# Fitting a nanobody to a Lachnospiraceae carrier domain

A tyrosine stands on a helix of this target, offering a broad ring to pack against and a hydroxyl for hydrogen bonds. The target is a carrier domain-containing protein from unclassified Lachnospiraceae, possibly just one domain of it, and the binder is a 117-residue nanobody. All structures and binding outcomes here came from computation, not from experiments.

Target sequence: MSEGYAMESIIEEICQMLGKDFNVKDEITEDKQKLPLTSFFFGLNAAQLYQLLMAVEEKYNIYFAVSEIEKNGFGTVEEIARLVHLNL

Starting nanobody: EVQLVESGGGLVQPGGSLRLSCAASGGSIVKQLIGWFRQAPGKEREFVAAILSILGVTAYADSVKGRFTISADNSKNTAYLQMNSLKPEDTAVYYCAKAVGVSWGDWGQGTLVTVSS

Numbering runs sequentially along each chain, with no antibody scheme. The tyrosine is the target's Y50, and at the start all three binding loops reached it: Q32 and L33 in CDR1, L52 in CDR2 and A99 in CDR3. Mutations always refer to the nanobody. Each mutant was made from, and compared with, the best design so far, called the baseline.

## 1. I54P + G101L

I54 in CDR2 lay against the target's V66, I69 and E70, while G101 in CDR3 made a backbone hydrogen bond to the target's Q51. The mutations were predicted to be very harmful, and no reliable complex emerged. Proline restricts the backbone and leucine lacks glycine's flexibility, so either could have distorted its loop.

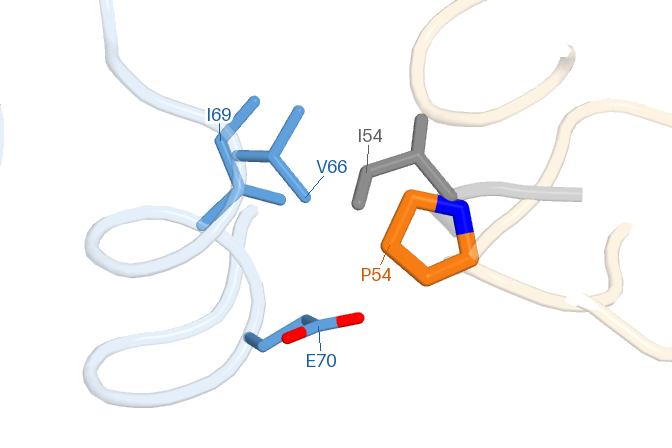
I54P beside the target's V66, I69 and E70, with the old side chain gray, the new one orange and target residues blue. The close-ups each come from a single predicted structure, whose polar contacts are dashed; the text goes by what most predictions agree on, which may be fewer bonds.

## 2. L52Y + G101V

L52 rested on the target's L49 and Y50, and G101 bonded to its Q51. This mutant was a far poorer predicted binder. Y52 reached the same residues, but V101 only grazed the target, and Q32 lost its hydrogen bond to the tyrosine. A hydroxyl in a greasy spot or a branched residue in place of glycine could have been responsible.

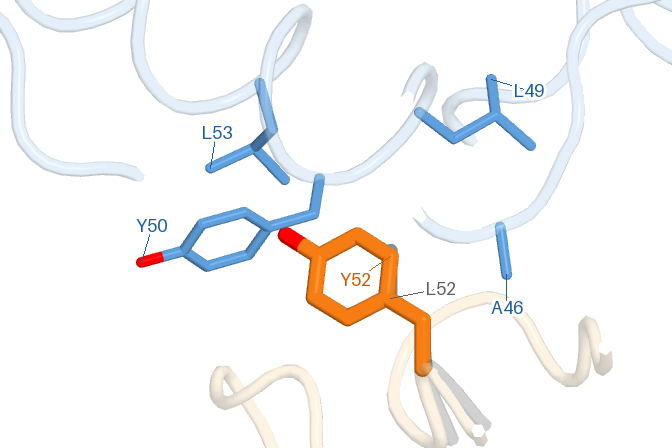
L52Y with the target's A46, L49, Y50 and L53.

## 3. L52F + V102T

L52 sat on the target's L49 and Y50, and V102 in CDR3 merely brushed its Q51. The pair was predicted to improve binding and became the baseline.

F52 kept leucine's partners and added the target's L53, while T102 stayed peripheral. Elsewhere, K31 gained the target's L53 and L55 its L49, though Q32's hydrogen bond and I54's contact with the target's E70 disappeared. A nonpolar ring filling the hydrophobic patch more fully seemed the likeliest reason, but the mutations were not separated.

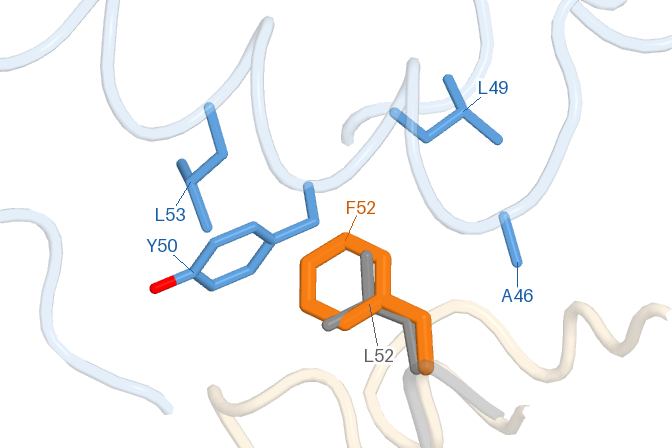
L52F among the target's A46, L49, Y50 and L53.

## 4. K31R + F52L

K31 in CDR1 formed a salt bridge with the target's E57, bonded to its F64 backbone and leaned on its L53 and Y63. F52 covered the target's L49, Y50 and L53. Together the mutations were predicted to impair binding.

R31 preserved both polar links, added a hydrogen bond to the target's Y63 and traded its L53 for V66. L52 reached only the tyrosine, so thinner packing there was the more plausible cost.

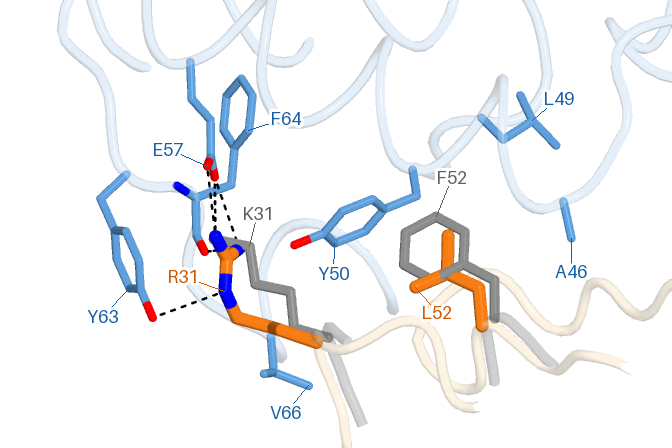
K31R and F52L with the target's L49, Y50, E57, Y63, F64 and V66.

## 5. L33V + F52M

L33 packed against the target's A46, A47 and Y50, and F52 met the same helix at L49, Y50 and L53. The result was a much poorer predicted binder with no dependable pose. Shortening one side chain while swapping a rigid ring for a flexible chain may have loosened the hold around the tyrosine.

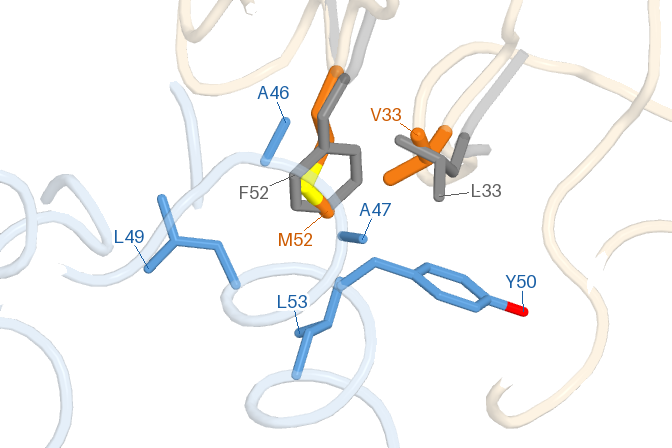
F52M and L33V near the target's A46, A47, L49, Y50 and L53.

## 6. V30W + I54W + L55Y

V30 in CDR1 touched the target's V66, I54 its V66 and I69, and L55 in CDR2 its L49 and F74. Binding was predicted to be severely impaired, and the nanobody could not be placed with confidence. Three large aromatics may have overcrowded a surface that had accommodated smaller aliphatic side chains.

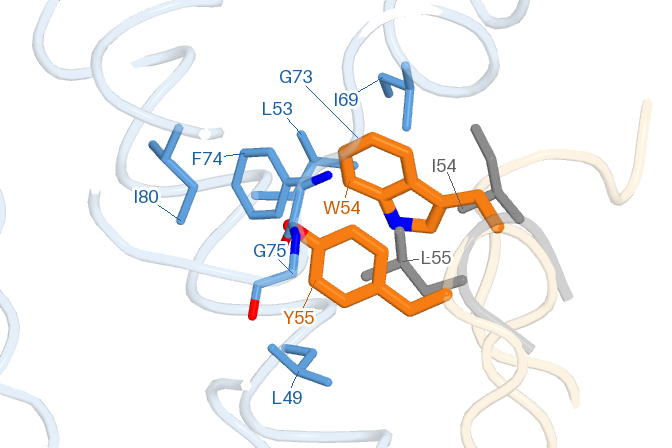
L55Y and I54W, laid onto the earlier design's pose, by the target's L49, L53, I69 and F74.

## 7. V30I + K31R

V30 lay on the target's V66, and K31 linked to its E57 and F64 backbone while touching its L53 and Y63. This combination was predicted to be helpful and was carried forward.

I30 stayed on the target's V66. R31 kept the salt bridge and backbone bond and packed against the target's Y63 and V66. Arginine's broad, charged tip suits a carboxylate and a backbone carbonyl, and isoleucine adds a little nonpolar surface, so either may have contributed. The result also pointed to F52L as the liability in mutant 4.

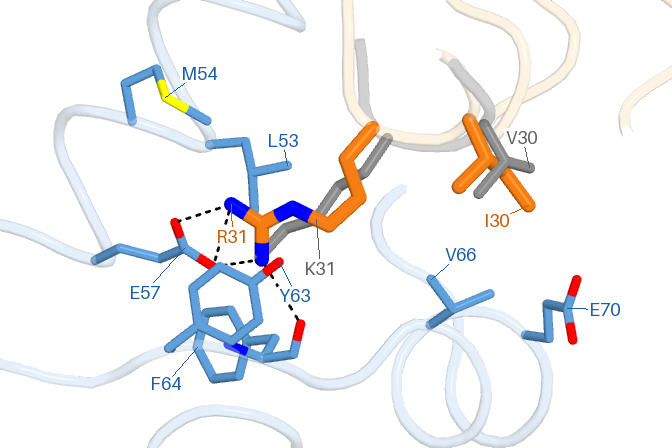
K31R and V30I with the target's E57, Y63, F64 and V66.

## 8. I54L + A99M

I54 contacted the target's V66 and I69, and A99 its Y50. The swaps were predicted to be harmless but no real gain, so the baseline stayed.

Both new residues kept the old partners. R31 gained a hydrogen bond to the target's Y63, while L55 left its L49 and G101 lost the bond to its Q51. Position 54 apparently tolerated another aliphatic residue of equal size.

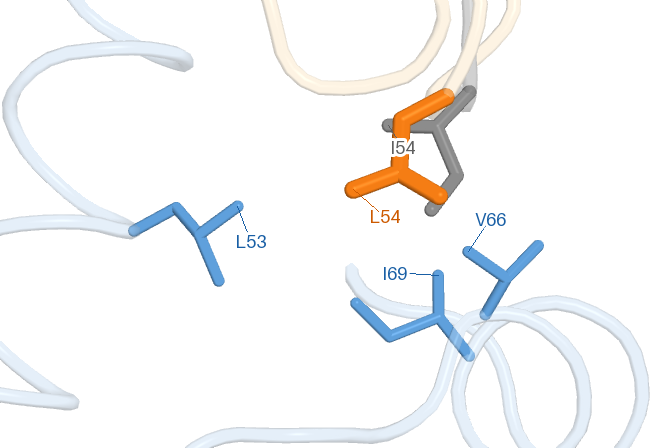
I54L against the target's L53, V66 and I69.

## 9. L33I + F52V + G101R

L33 and F52 both pressed on the helix carrying the target's Y50, and G101 bonded to the neighboring Q51. These changes were predicted to be highly harmful, leaving no trustworthy pose. Isoleucine and valine branch close to the backbone and may have fitted the helix badly, though replacing the glycine was another suspect.

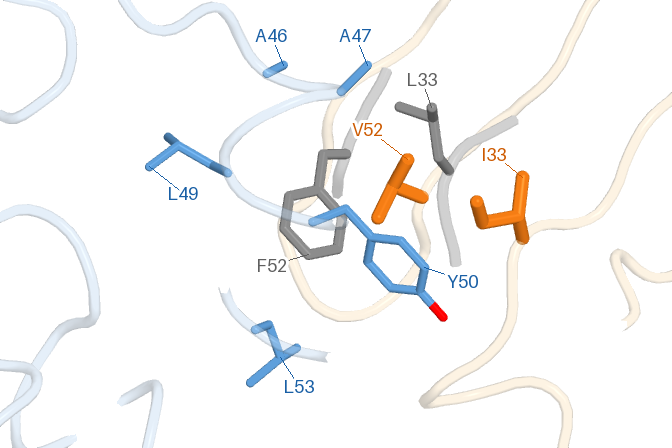
F52V and L33I beside the target's A46, A47, L49, Y50 and L53.

## 10. F52R + L55V

F52 spanned the target's L49, Y50 and L53, and L55 bridged its L49 and F74. The mutant was a far poorer predicted binder, and its position on the target was uncertain. Arginine would bring a charge into a hydrophobic patch, and valine has less reach than leucine, both plausible penalties.

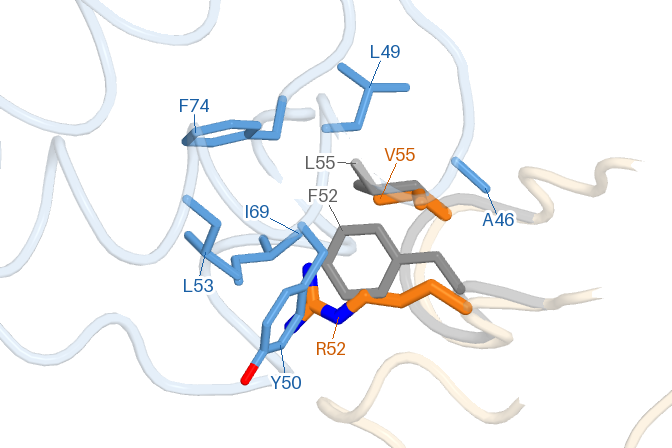
F52R and L55V, laid onto the earlier design's pose, near the target's L49, Y50, L53 and F74.

## 11. F52I + L55Y

F52 and L55 shared the target's L49, with the former also on its Y50 and L53 and the latter on its F74. Changing both was predicted to impair binding greatly.

I52 touched only the target's A46 and Y50. Y55 kept leucine's partners and added the target's G75, while G101 lost its hydrogen bond. The extra contact at the edge probably could not offset poorer packing in the middle.

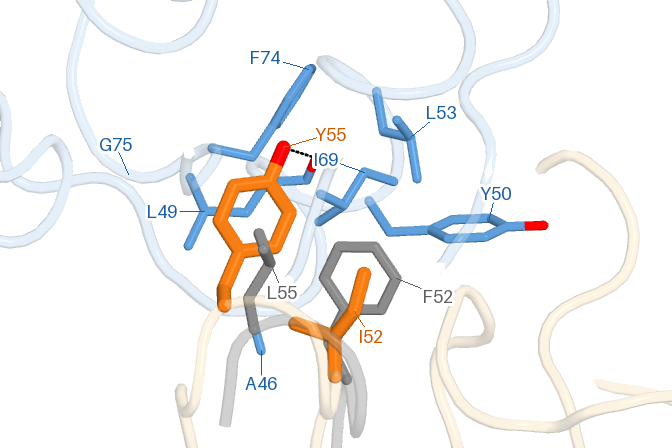
L55Y and F52I with the target's A46, L49, Y50, L53, F74 and G75.

## 12. F52S + I54M + T58S

In CDR2, F52 covered the target's L49, Y50 and L53, I54 met its V66 and I69, and T58 skimmed its A46. The trio was predicted to be very harmful.

S52 made no lasting contact, and S58 remained marginal. The nanobody's M54 and L55 both extended to the target's L53, and L55 to its Y50, but they seemingly could not replace the missing ring.

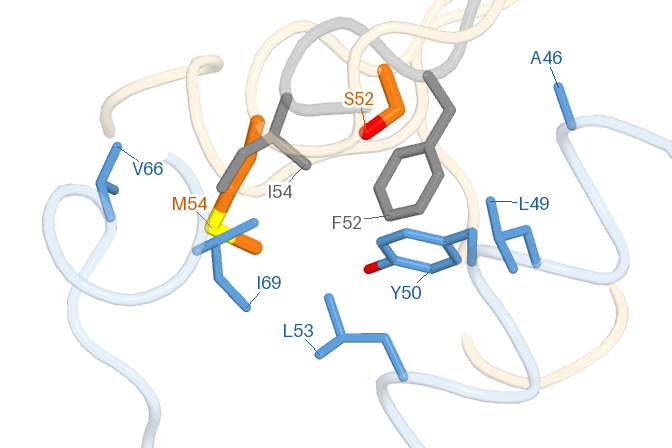
I54M and F52S with the target's L49, Y50, L53, V66 and I69.

## 13. F52L + A99F

F52 and A99 both touched the target's Y50, with F52 also on its L49 and L53. Predicted binding was essentially unchanged, and the baseline was kept.

L52 again held only the tyrosine, but F99 spread over the target's A47, Y50 and Q51. L55 also gained the target's I69, while R31 left its V66. The new ring in CDR3 may have compensated for the one removed from CDR2.

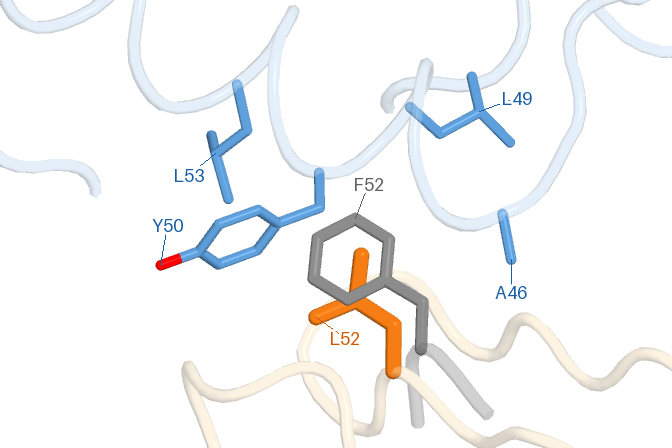
F52L next to the target's A46, L49, Y50 and L53.

## 14. L33T + T58P + G101L

L33 lay on the target's A46, A47 and Y50, T58 brushed its A46, and G101 bonded to its Q51. This was a much poorer predicted binder.

T33 made a hydrogen bond to the target's A46 backbone but let go of the tyrosine. P58 had no stable contact, L101 hardly any, and L55 and V57 each lost some packing. New hydrogen bonds from R31 and Q32 apparently did not repay the lost hydrophobic contact.

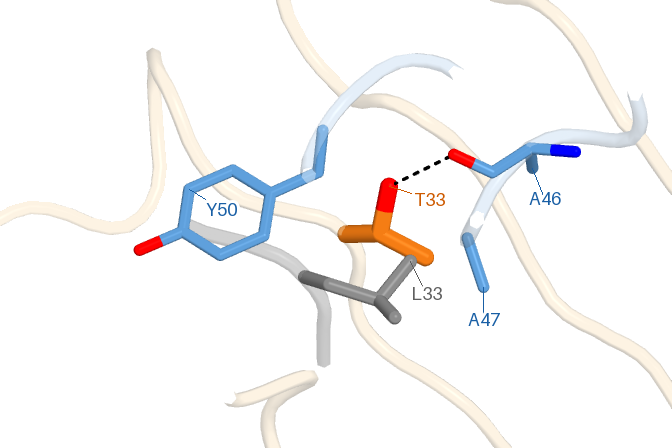
L33T facing the target's A46, A47 and Y50.

## 15. L33V + G101L

L33 nestled against the target's A46, A47 and Y50, and G101's backbone met its Q51. The two mutations were predicted to impair binding sharply.

Yet both positions kept those contacts, and R31 and Q32 gained hydrogen bonds. F52 did shift from the target's L53 to its A46, but the contacts hardly explained so large a drop.

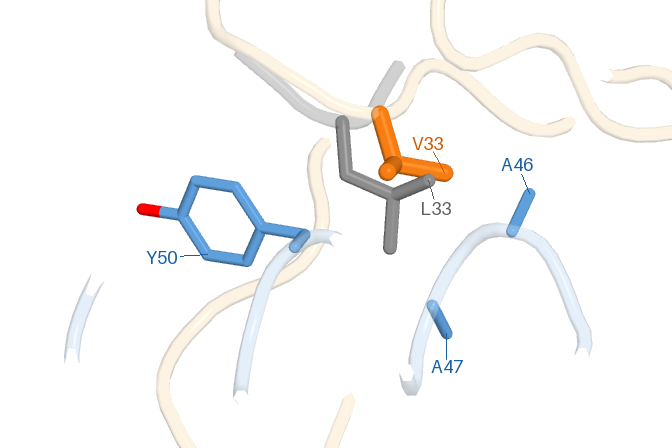
L33V by the target's A46, A47 and Y50.

## 16. Q32W + S53P + A99M

Q32 only grazed the target's Y50, S53 in CDR2 had no consistent contact, and A99 rested on the tyrosine. The mutant was a better predicted binder and became the baseline.

The three positions kept much the same contacts, while R31 gained a hydrogen bond to the target's Y63 and L55 left its L49. A99M had brought no gain alongside I54L, so W32 or P53 may have helped by steadying a loop. The contacts did not settle it.

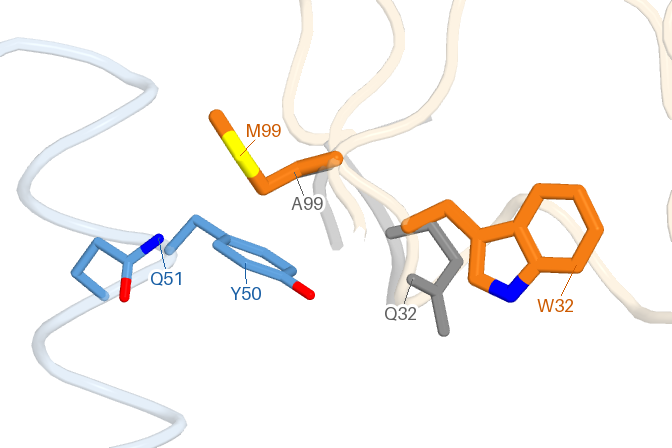
A99M and Q32W near the target's Y50 and Q51.

## 17. F52Y + L55V + V57I

F52 sat on the target's L49, Y50 and L53, L55 on its F74, and V57 in CDR2 on its A46 and L49. Though conservative, the changes were predicted to be strongly harmful.

Each position kept its partners, but R31 lost the target's V66 and G101 its hydrogen bond. A poorly accommodated hydroxyl at 52 would fit mutant 2 as well, although neither mutant isolated it.

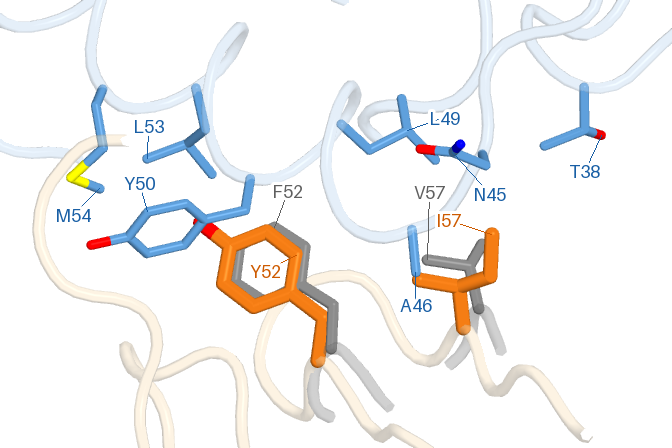
F52Y and V57I with the target's A46, L49, Y50 and L53.

## 18. F52W + T102S

F52 packed against the target's L49, Y50 and L53, while T102 just brushed its Q51. The outcome was a far poorer predicted binder.

W52 met the same residues and S102 stayed peripheral, but R31 lost its hydrogen bond to the target's Y63. The larger ring may have nudged the nanobody out of its best fit.

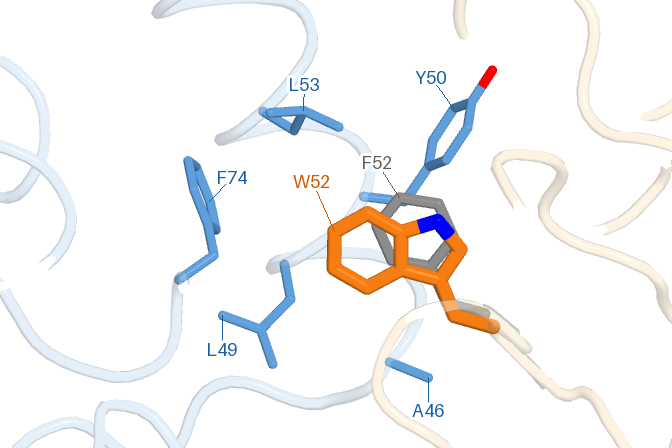
W52, from F52W, among the target's A46, L49, Y50, L53 and F74.

## What this target wants

Mutant 16 was the best overall, a far better predicted binder than the start, with a confidently modelled interface. It carried V30I + K31R + Q32W + L52F + S53P + A99M + V102T.

Final nanobody: EVQLVESGGGLVQPGGSLRLSCAASGGSIIRWLIGWFRQAPGKEREFVAAIFPILGVTAYADSVKGRFTISADNSKNTAYLQMNSLKPEDTAVYYCAKMVGTSWGDWGQGTLVTVSS

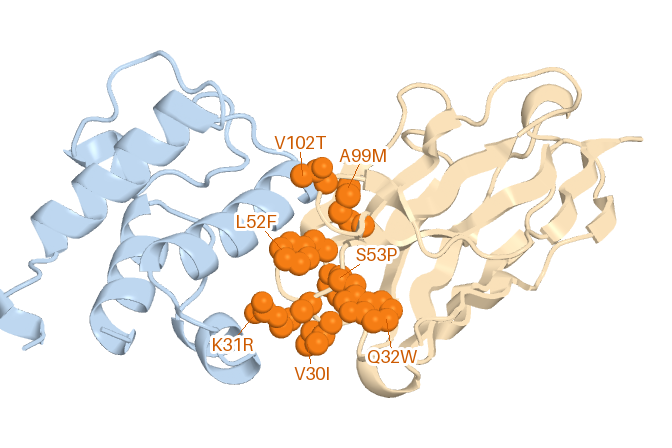
The final complex, with the target pale blue, the nanobody pale orange and side chains that differ from the start as orange spheres.

The predictions favored a snug hydrophobic cover over the helix bearing the target's Y50. At nanobody position 52, that meant phenylalanine across the target's L49, Y50 and L53, with leucine a workable second choice. L33 and V57 flanked it, and position 99 accepted alanine, methionine or phenylalanine against the tyrosine.

Beyond that helix, the predictions favored medium aliphatic side chains: isoleucine or valine at 30 for the target's V66, isoleucine or leucine at 54 for its V66 and I69, and leucine at 55 for its F74. The polar anchor was a long, positive residue at 31, arginine in the best design, engaging the target's E57, Y63 and F64 backbone.

The changes to avoid were charged, hydroxyl-bearing, oversized or beta-branched residues at 52, and replacements of L33, L55 or G101. Every mutant with one of these was a far poorer predicted binder. Because mutations always came in groups, these are recurring patterns rather than isolated effects.